Fitting a nanobody to a charged face of a fungal Tudor domain protein

How can a binder grip a surface where acidic and basic side chains sit side by side, with little hydrophobic area between them? Burying a charge costs it its water, so the binder must offer a polar partner or settle against the nonpolar stem of the side chain. That is the problem posed by this site on the hypervirulence associated protein TUDOR domain-containing protein from Agaricomycetes. All structures and effects described here come from computation, and none from experiment.

The target sequence, possibly a single domain of the protein, is: MSSIKVSWKNPNEYKNQPAKKQEVETDVKDSSQSSAAERKGATEAIIRGGIHKSQPGGDQKEHVTVDYKKADGDHVTTKHVYVNP

The starting nanobody is: QVQLVETGGGLVQAGGSLRLSCVASGGTSDIYFMGWFRQAPGKERDFVAGILITTGRTYYQDSVKGRFTISRDNAKNTVYLQMNSLKPEDTAVYYCKAVVFGSSPDAPDYNVWGRGTLVTVSS

A model of the two together, with the target as the first chain:
């Protein structure tokens, strides 16, 4: 289980849908991407924007884009994390 | 472009205090992190303290916890480092760092550094 801290680039994203906001945050925190980034030194997972779908012709699964950062602000990686898997 | 200017460095006796300021200008709405690093002569630049602009969450190097406090004034795009109980080992040039979101979804984030301010702690 990752100890990474999850936040939003725009803190108002899904402000009026707190259950959805929390669900996305949980999906990000529990993701393999967060565990892998934490092993590379990340302490923050910053959700860049709202939920998107894969391109037409793909699996159409919803995801968010997550920037992983170290405590000193340095970038680790950017990953797509599926939500509602 | 984001530019950073540090002030507040100087000479102080051990046990004393100093407050550093870092003022950001330019495209400051895209800054998501500001923090302080320090570099003593002959050493690498080391992390001291940082603050995540979007949440206010702070991080500290273990050796400064309880002595240094990072804070911000959002209205003035300014970050402060309050340094108390200073030790000679804290002597260094202190640099402000900002991390700025890239200009497009695929552009990498980038770092901006100030020119530094010298802190000398005498015994």
């Amino acid at each position: 289980m990752s100890s990474i801290k999850v936040s939003w680039k725009n803190p108002n994203e899904y402000k009026n849908q707190p259950a959805k906001k929390q669900e996305v945050e949980t999906d990000v925190k529990d993701s393999s991407q967060s565990s892998a980034a934490e092993r590379k030194g990340a302490t923050e997972a910053i959700i860049r924007g709202g939920i998107h779908k894969s391109q037409p012709g793909g699996d159409q699964k919803e995801h968010v884009t997550v920037d992983y950062k170290k405590a000193d602000g340095d970038h680790v990686t950017t990953k797509h994390v599926y939500v509602n898997p | 472009q984001v530019q950073l200017v540090e002030t507040g460095g100087g000479l102080v006796q051990a046990g004393g205090s100093l407050r550093l300021s870092c003022v950001a200008s330019g495209g400051t709405s895209d800054i998501y992190f500001m923090g302080w690093f320090r570099q003593a002569p002959g050493k690498e630049r080391d992390f001291v303290a940082g603050i995540l602009i979007t949440t206010g969450r702070t991080y500290y190097q273990d050796s400064v916890k309880g002595r240094f406090t990072i804070s911000r004034d959002n209205a003035k795009n300014t970050v402060y480092l309050q340094m108390n109980s200073l030790k000679p080992e804290d002597t260094a040039v202190y640099y402000c760092k900002a991390v700025v979101f890239g200009s497009s979804p695929d552009a990498p984030d980038y770092n901006v550094w100030g020119r530094g301010t010298l802190v000398t702690v005498s015994s």

Numbering runs sequentially along each chain, without an antibody scheme. The target presents Lys5, Ser7, Thr43, Glu44, Ile46, Asp67 and Lys69 on strands, while loops carry Lys9, Pro11, Arg48 and the stretch from Lys70 to His75. Each step makes one or two swaps in the nanobody and is compared with the parent, the best design so far.

Q: What do F33N in CDR1 and N111T in CDR3 do together?

A: They are predicted to be deleterious, and the variant has no reliable binding pose. In the parent, binder Phe33 rests against target Asp72 and Gly73, while binder Asn111 only grazes target Asp74. Losing the ring is a plausible cause, but the two swaps cannot be separated.

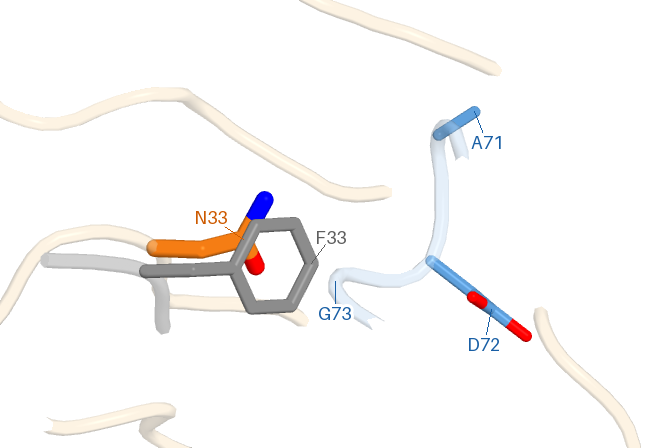
F33N beside target Ala71, Asp72 and Gly73, with the old side chain in gray, the new one in orange and target residues in blue. Each close-up shows one of several predicted models, with close polar atoms joined by dashes; the text follows the consensus of the predictions, so the two can differ.

Q: How about Y59S in CDR2 with D106G in CDR3?

A: The pair is predicted to be neutral, and the parent stays. Binder Tyr59 hydrogen-bonds to target Thr43 and Glu44 and packs against them and Ala71, whereas serine merely brushes Ala71. Binder Asp106 has no steady partner, and glycine there just reaches target Arg48. Binder Leu52 now packs against Glu44, which may offset some of the loss.

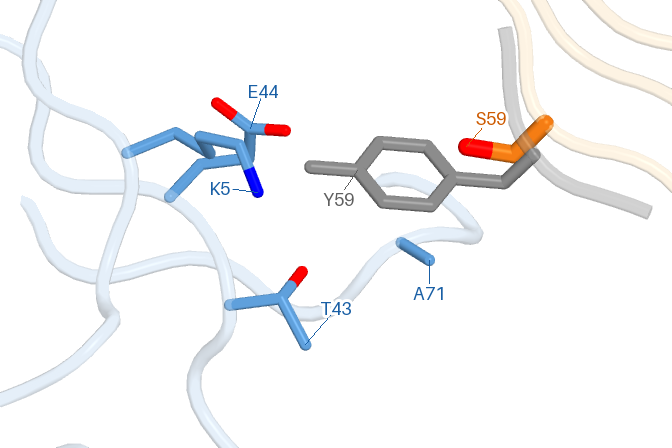
Y59S with target Lys5, Thr43, Glu44 and Ala71.

Q: What follows from Y32G in CDR1 plus Y59K?

A: The calculation disfavors them and finds no convincing pose. The parent's Tyr32 packs against target Ile46 and Lys69 and hydrogen-bonds to Lys69 and the Gly73 backbone, none of which glycine's lone hydrogen can replace. Lysine at binder position 59 could in principle pair with target Glu44, but any such gain does not rescue the variant.

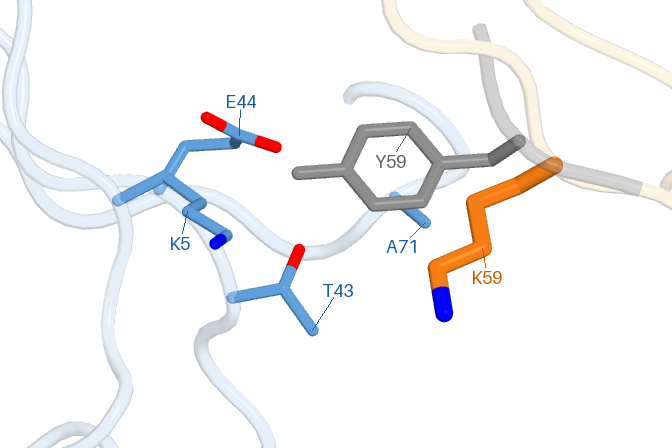
Y59K with target Lys5, Thr43, Glu44 and Ala71.

Q: What if F33S is combined with F101A in CDR3?

A: This step is expected to reduce affinity, and the pose becomes uncertain. The binder gives up the ring against target Asp72 and Gly73 along with the one against target Lys9. The small replacements probably leave those surfaces uncovered, though each swap's share is unknown.

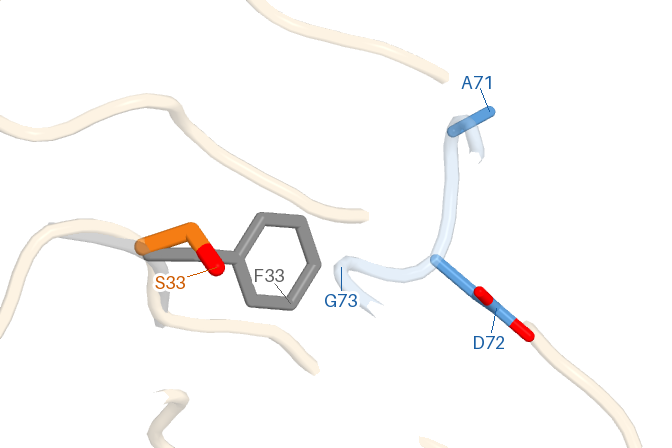
F33S, laid onto the parent's pose, with target Ala71, Asp72 and Gly73.

Q: How do V99L and D106G, both in CDR3, fare?

A: They are disfavored, with no dependable pose. Binder Val99 lies against target Gly73, where a longer leucine may not fit. D106G also appears in the neutral second step, which casts suspicion on V99L without proving it responsible.

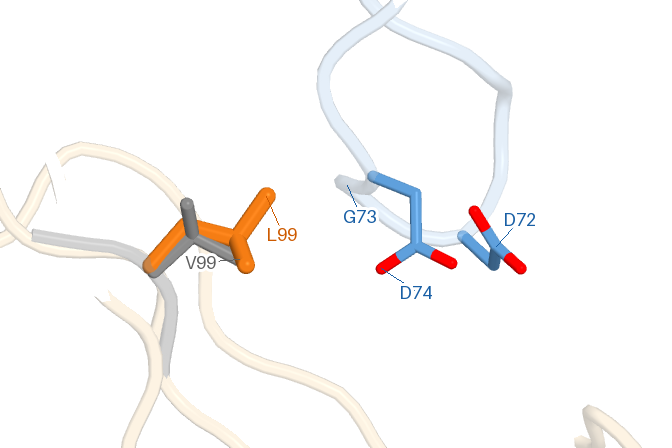
V99L, laid onto the parent's pose, with target Asp72, Gly73 and Asp74.

Q: What does K97N in CDR3 do alone?

A: It is predicted to be deleterious, and the model cannot place the binder with confidence. The parent's Lys97 forms a salt bridge with target Asp74 and a hydrogen bond to the Asp72 backbone. Asparagine is shorter and uncharged, so this acidic loop seems to call for lysine's reach, its charge or both.

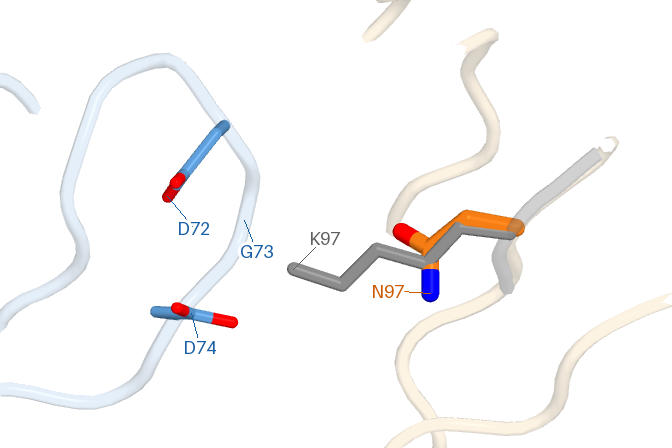
K97N, laid onto the parent's pose, with target Asp72, Gly73 and Asp74.

Q: And V99Q together with N111D?

A: Lower affinity is expected, and no clear pose emerges. Glutamine puts a longer, polar group where binder Val99 meets target Gly73. Aspartate at binder position 111 would bring a negative charge near target Asp74. Either could be costly.

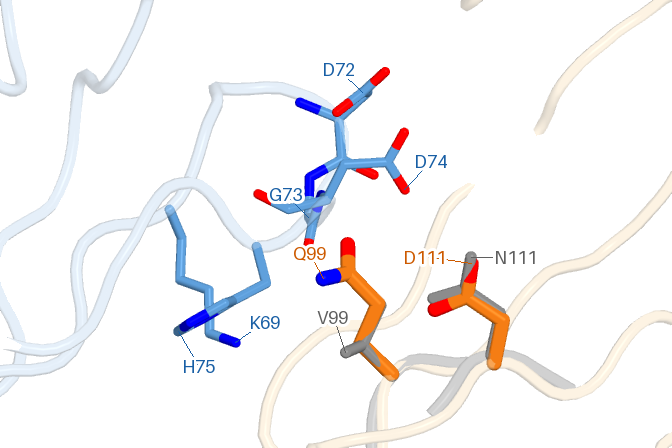
V99Q and N111D, laid onto the parent's pose, with target Lys69 and Asp72 through His75.

Q: What comes of F33L with T55S in CDR2?

A: The calculation disfavors the pair, leaving the pose unresolved. Leucine keeps binder position 33 hydrophobic but lacks the flat face that phenylalanine offers target Asp72 and Gly73. Binder Thr55 hardly meets target Ser7, so the ring is the likelier loss, although this step does not isolate it.

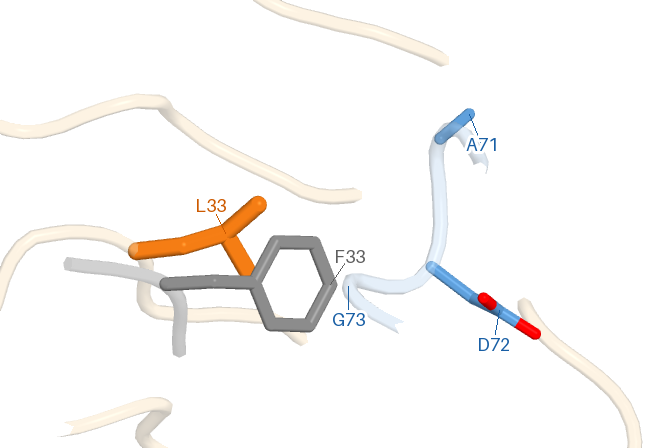
F33L with target Ala71, Asp72 and Gly73.

Q: What is the effect of Y59E by itself?

A: It is expected to reduce affinity, and no trustworthy pose remains. Tyrosine's packing and hydrogen bonds at target Thr43 and Glu44 give way to a carboxylate. Since the serine variant holds its ground without the ring, repulsion from Glu44 may be part of the explanation.

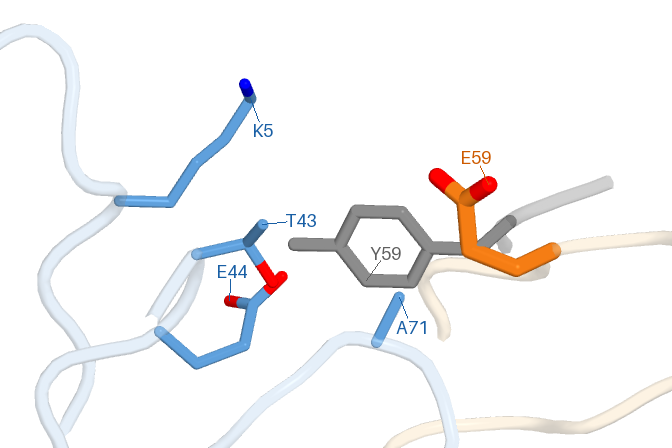
Y59E with target Lys5, Thr43, Glu44 and Ala71.

Q: How does F33V do on its own?

A: It is predicted to be deleterious, with no settled pose. Here the effect belongs to binder position 33 alone. Target Gly73 has no side chain, so its backbone can lie against a broad ring, and a short, branched valine probably cannot cover it and Asp72 in the same way.

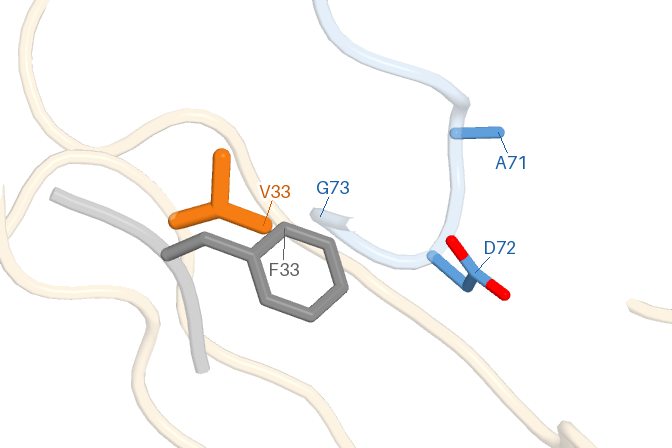
F33V with target Ala71, Asp72 and Gly73.

Q: What happens with R57T in CDR2?

A: The swap is disfavored, and the binder's placement becomes doubtful. The parent's Arg57 packs against target Lys5 and Glu44 and makes a salt bridge with Glu44. Threonine has neither the charge nor the length to do the same.

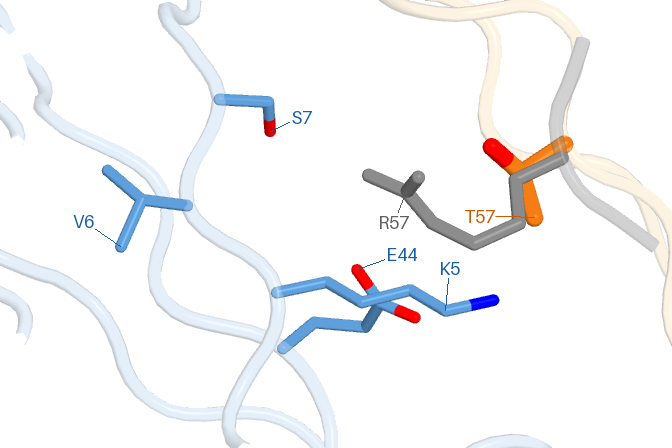
R57T with target Lys5, Val6, Ser7 and Glu44.

Q: What about T55Q paired with R57Y?

A: These swaps are expected to reduce affinity and give no credible pose. Tyrosine retains bulk at binder position 57 but cannot form a salt bridge with target Glu44. That fits a need for positive charge, though the larger glutamine near target Ser7 may also contribute.

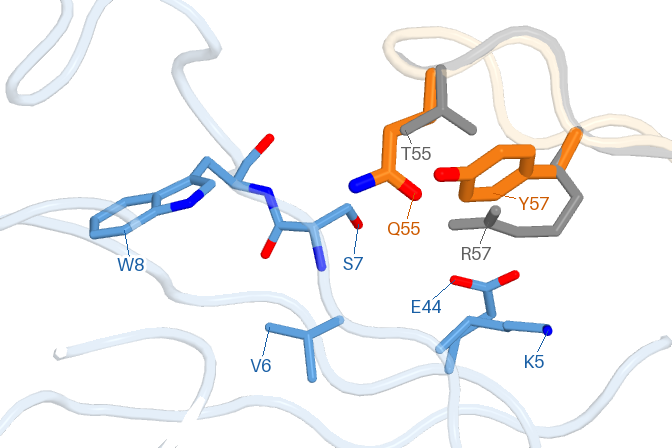
R57Y and T55Q, laid onto the parent's pose, with target Lys5 through Trp8 and Glu44.

Q: Where do Y32N and Y59V lead?

A: They are predicted to be deleterious, and the pose is again unreliable. Asparagine can hydrogen-bond but is probably too short to stand in for binder Tyr32 at target Lys69 and Gly73. Valine has no hydroxyl to offer target Thr43 and Glu44. The cost cannot be assigned to either one.

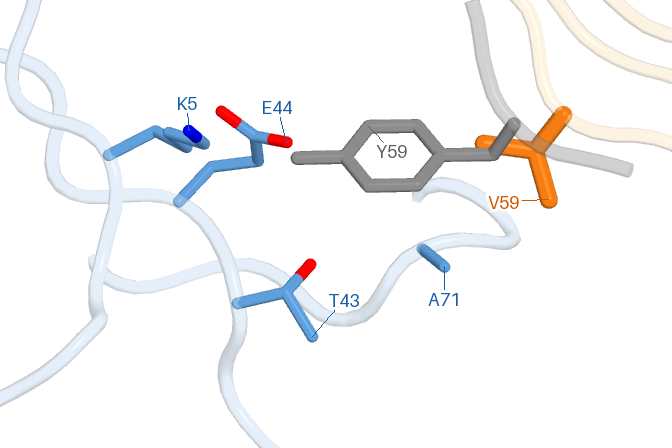
Y59V with target Lys5, Thr43, Glu44 and Ala71.

Q: What does F101W do in CDR3?

A: It is expected to enhance affinity greatly, and this variant becomes the parent. Binder Phe101 packs only against target Lys9, whereas tryptophan also reaches Ile46, Asp67 and Lys69. The larger ring seems well suited to the patch formed by isoleucine and the lysines' hydrocarbon stems. Elsewhere, binder Leu52 comes to rest on target Glu44, and binder Asp109 no longer sits close to the like charge of target Asp67.

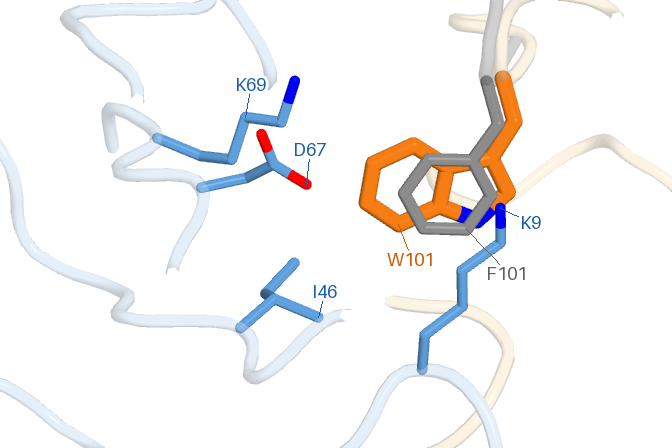
F101W with target Lys9, Ile46, Asp67 and Lys69.

Q: With Trp101 in place, how do F33L and G102S in CDR3 fare?

A: The calculation strongly disfavors them. Binder Leu33 keeps the contact with target Gly73 but loses Asp72. Serine at binder position 102 skims target Lys9, where glycine has no steady contact. Target Lys69 also loses its hydrogen bond from binder Tyr32 and its packing with Trp101, suggesting that one swap or both disturb the neighboring rings.

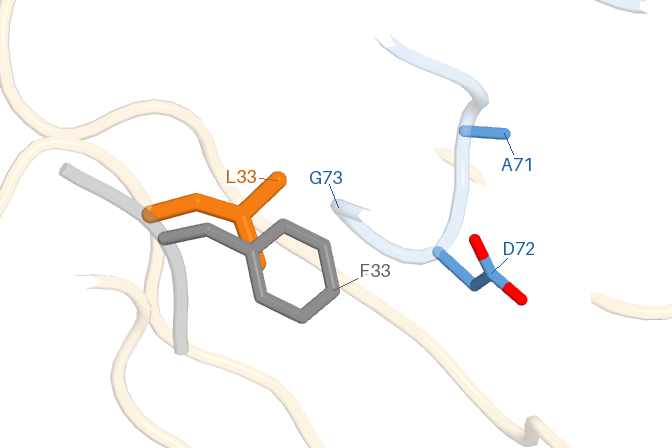
F33L with target Ala71, Asp72 and Gly73.

Q: What does N111D do alone?

A: It is predicted to be deleterious. A light touch between binder Asn111 and target Asp74 becomes a close approach of two negative charges. The side chains are nearly the same shape, so repulsion is the natural explanation.

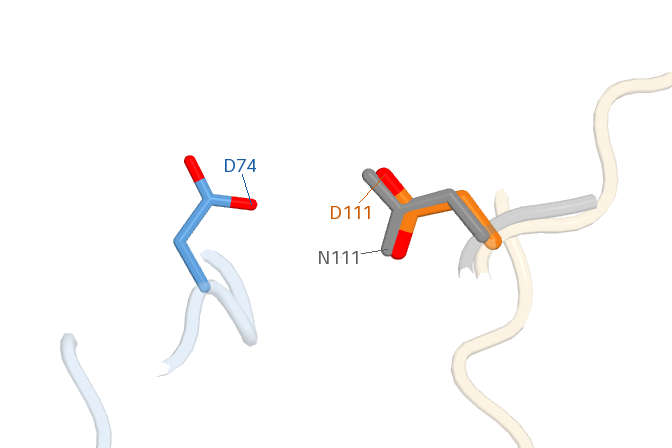
N111D with target Asp74.

Q: What results from T28I in CDR1 with L52F in CDR2?

A: The pair is predicted to be highly beneficial, and both swaps pass into the new parent. Binder Leu52 packs only against target Glu44, while phenylalanine extends to Lys69, Ala71 and Gly73, bridging strands and loop. Binder Thr54 also gains packing against target Pro11, and Tyr59 adds a hydrogen bond to the target's Thr43 backbone. Neither threonine nor isoleucine at binder position 28 has a steady contact, so L52F is the likelier source of the gain, but it is not tested alone.

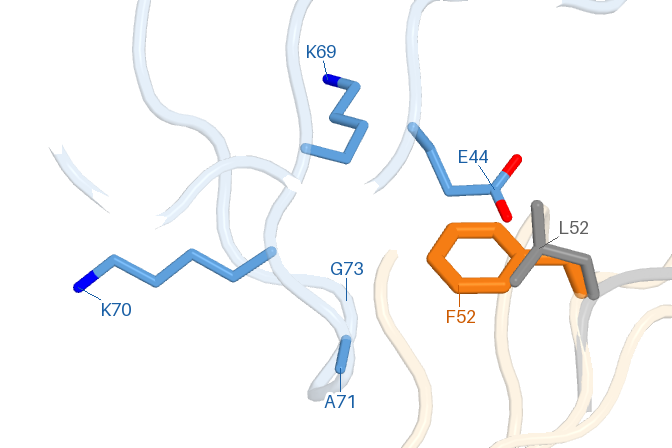
L52F with target Glu44, Lys69, Lys70, Ala71 and Gly73.

Q: How does Y59I fare in this parent?

A: A large drop in affinity is expected, and no firm pose is found. Isoleucine cannot make the hydrogen bonds that binder Tyr59 forms with target Thr43 and Glu44. Serine's neutral result, in another background and with a second swap, warns against calling tyrosine indispensable. This polar spot may simply suit a hydroxyl better than a branched hydrocarbon.

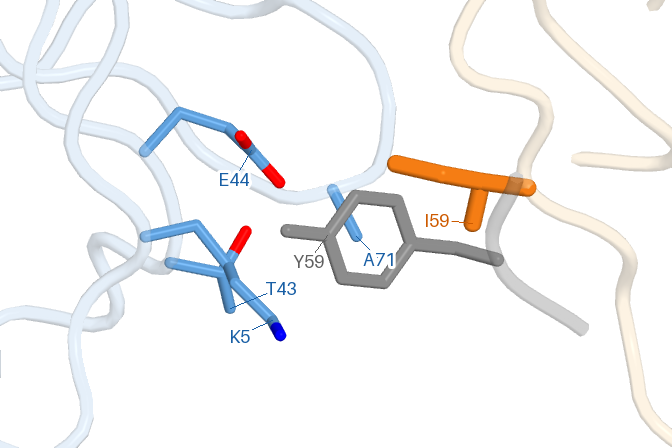
Y59I with target Lys5, Thr43, Glu44 and Ala71.

The best design overall carries T28I, L52F and F101W. The calculation favors it far above the start and models its interface with confidence.

Its sequence is: QVQLVETGGGLVQAGGSLRLSCVASGGISDIYFMGWFRQAPGKERDFVAGIFITTGRTYYQDSVKGRFTISRDNAKNTVYLQMNSLKPEDTAVYYCKAVVWGSSPDAPDYNVWGRGTLVTVSS

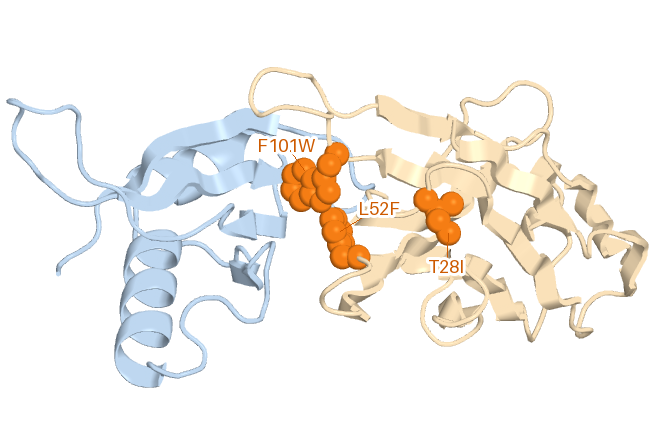
The final complex, with the target in pale blue, the binder in pale orange and side chains that differ from the start as orange spheres.

What, then, does this target want? The predictions favor broad aromatic side chains on the binder: Trp101 over target Lys9, Ile46, Asp67 and Lys69, Phe33 against Asp72 and Gly73, and probably Phe52 between Glu44 and the Ala71 loop. Framework Phe37 and Phe47 also meet target Asp72. Binder Tyr32 at Lys69 and Val99 at Gly73 look worth keeping, though they are only changed in paired swaps.

Around the rings, the predictions favor matched polar partners: binder Arg57 for target Glu44, Lys97 for the Asp72 backbone and Asp74, and Tyr59 for Thr43 and Glu44. In the final model, binder Asp109 also pairs with target Lys69, and Asn111 hydrogen-bonds to Asp74. The calculations argue against shrinking the ring at binder position 33, removing the positive charge at 57 or 97, putting a branched hydrocarbon at 59, and placing an acid at 59 or 111, where the target already presents its own.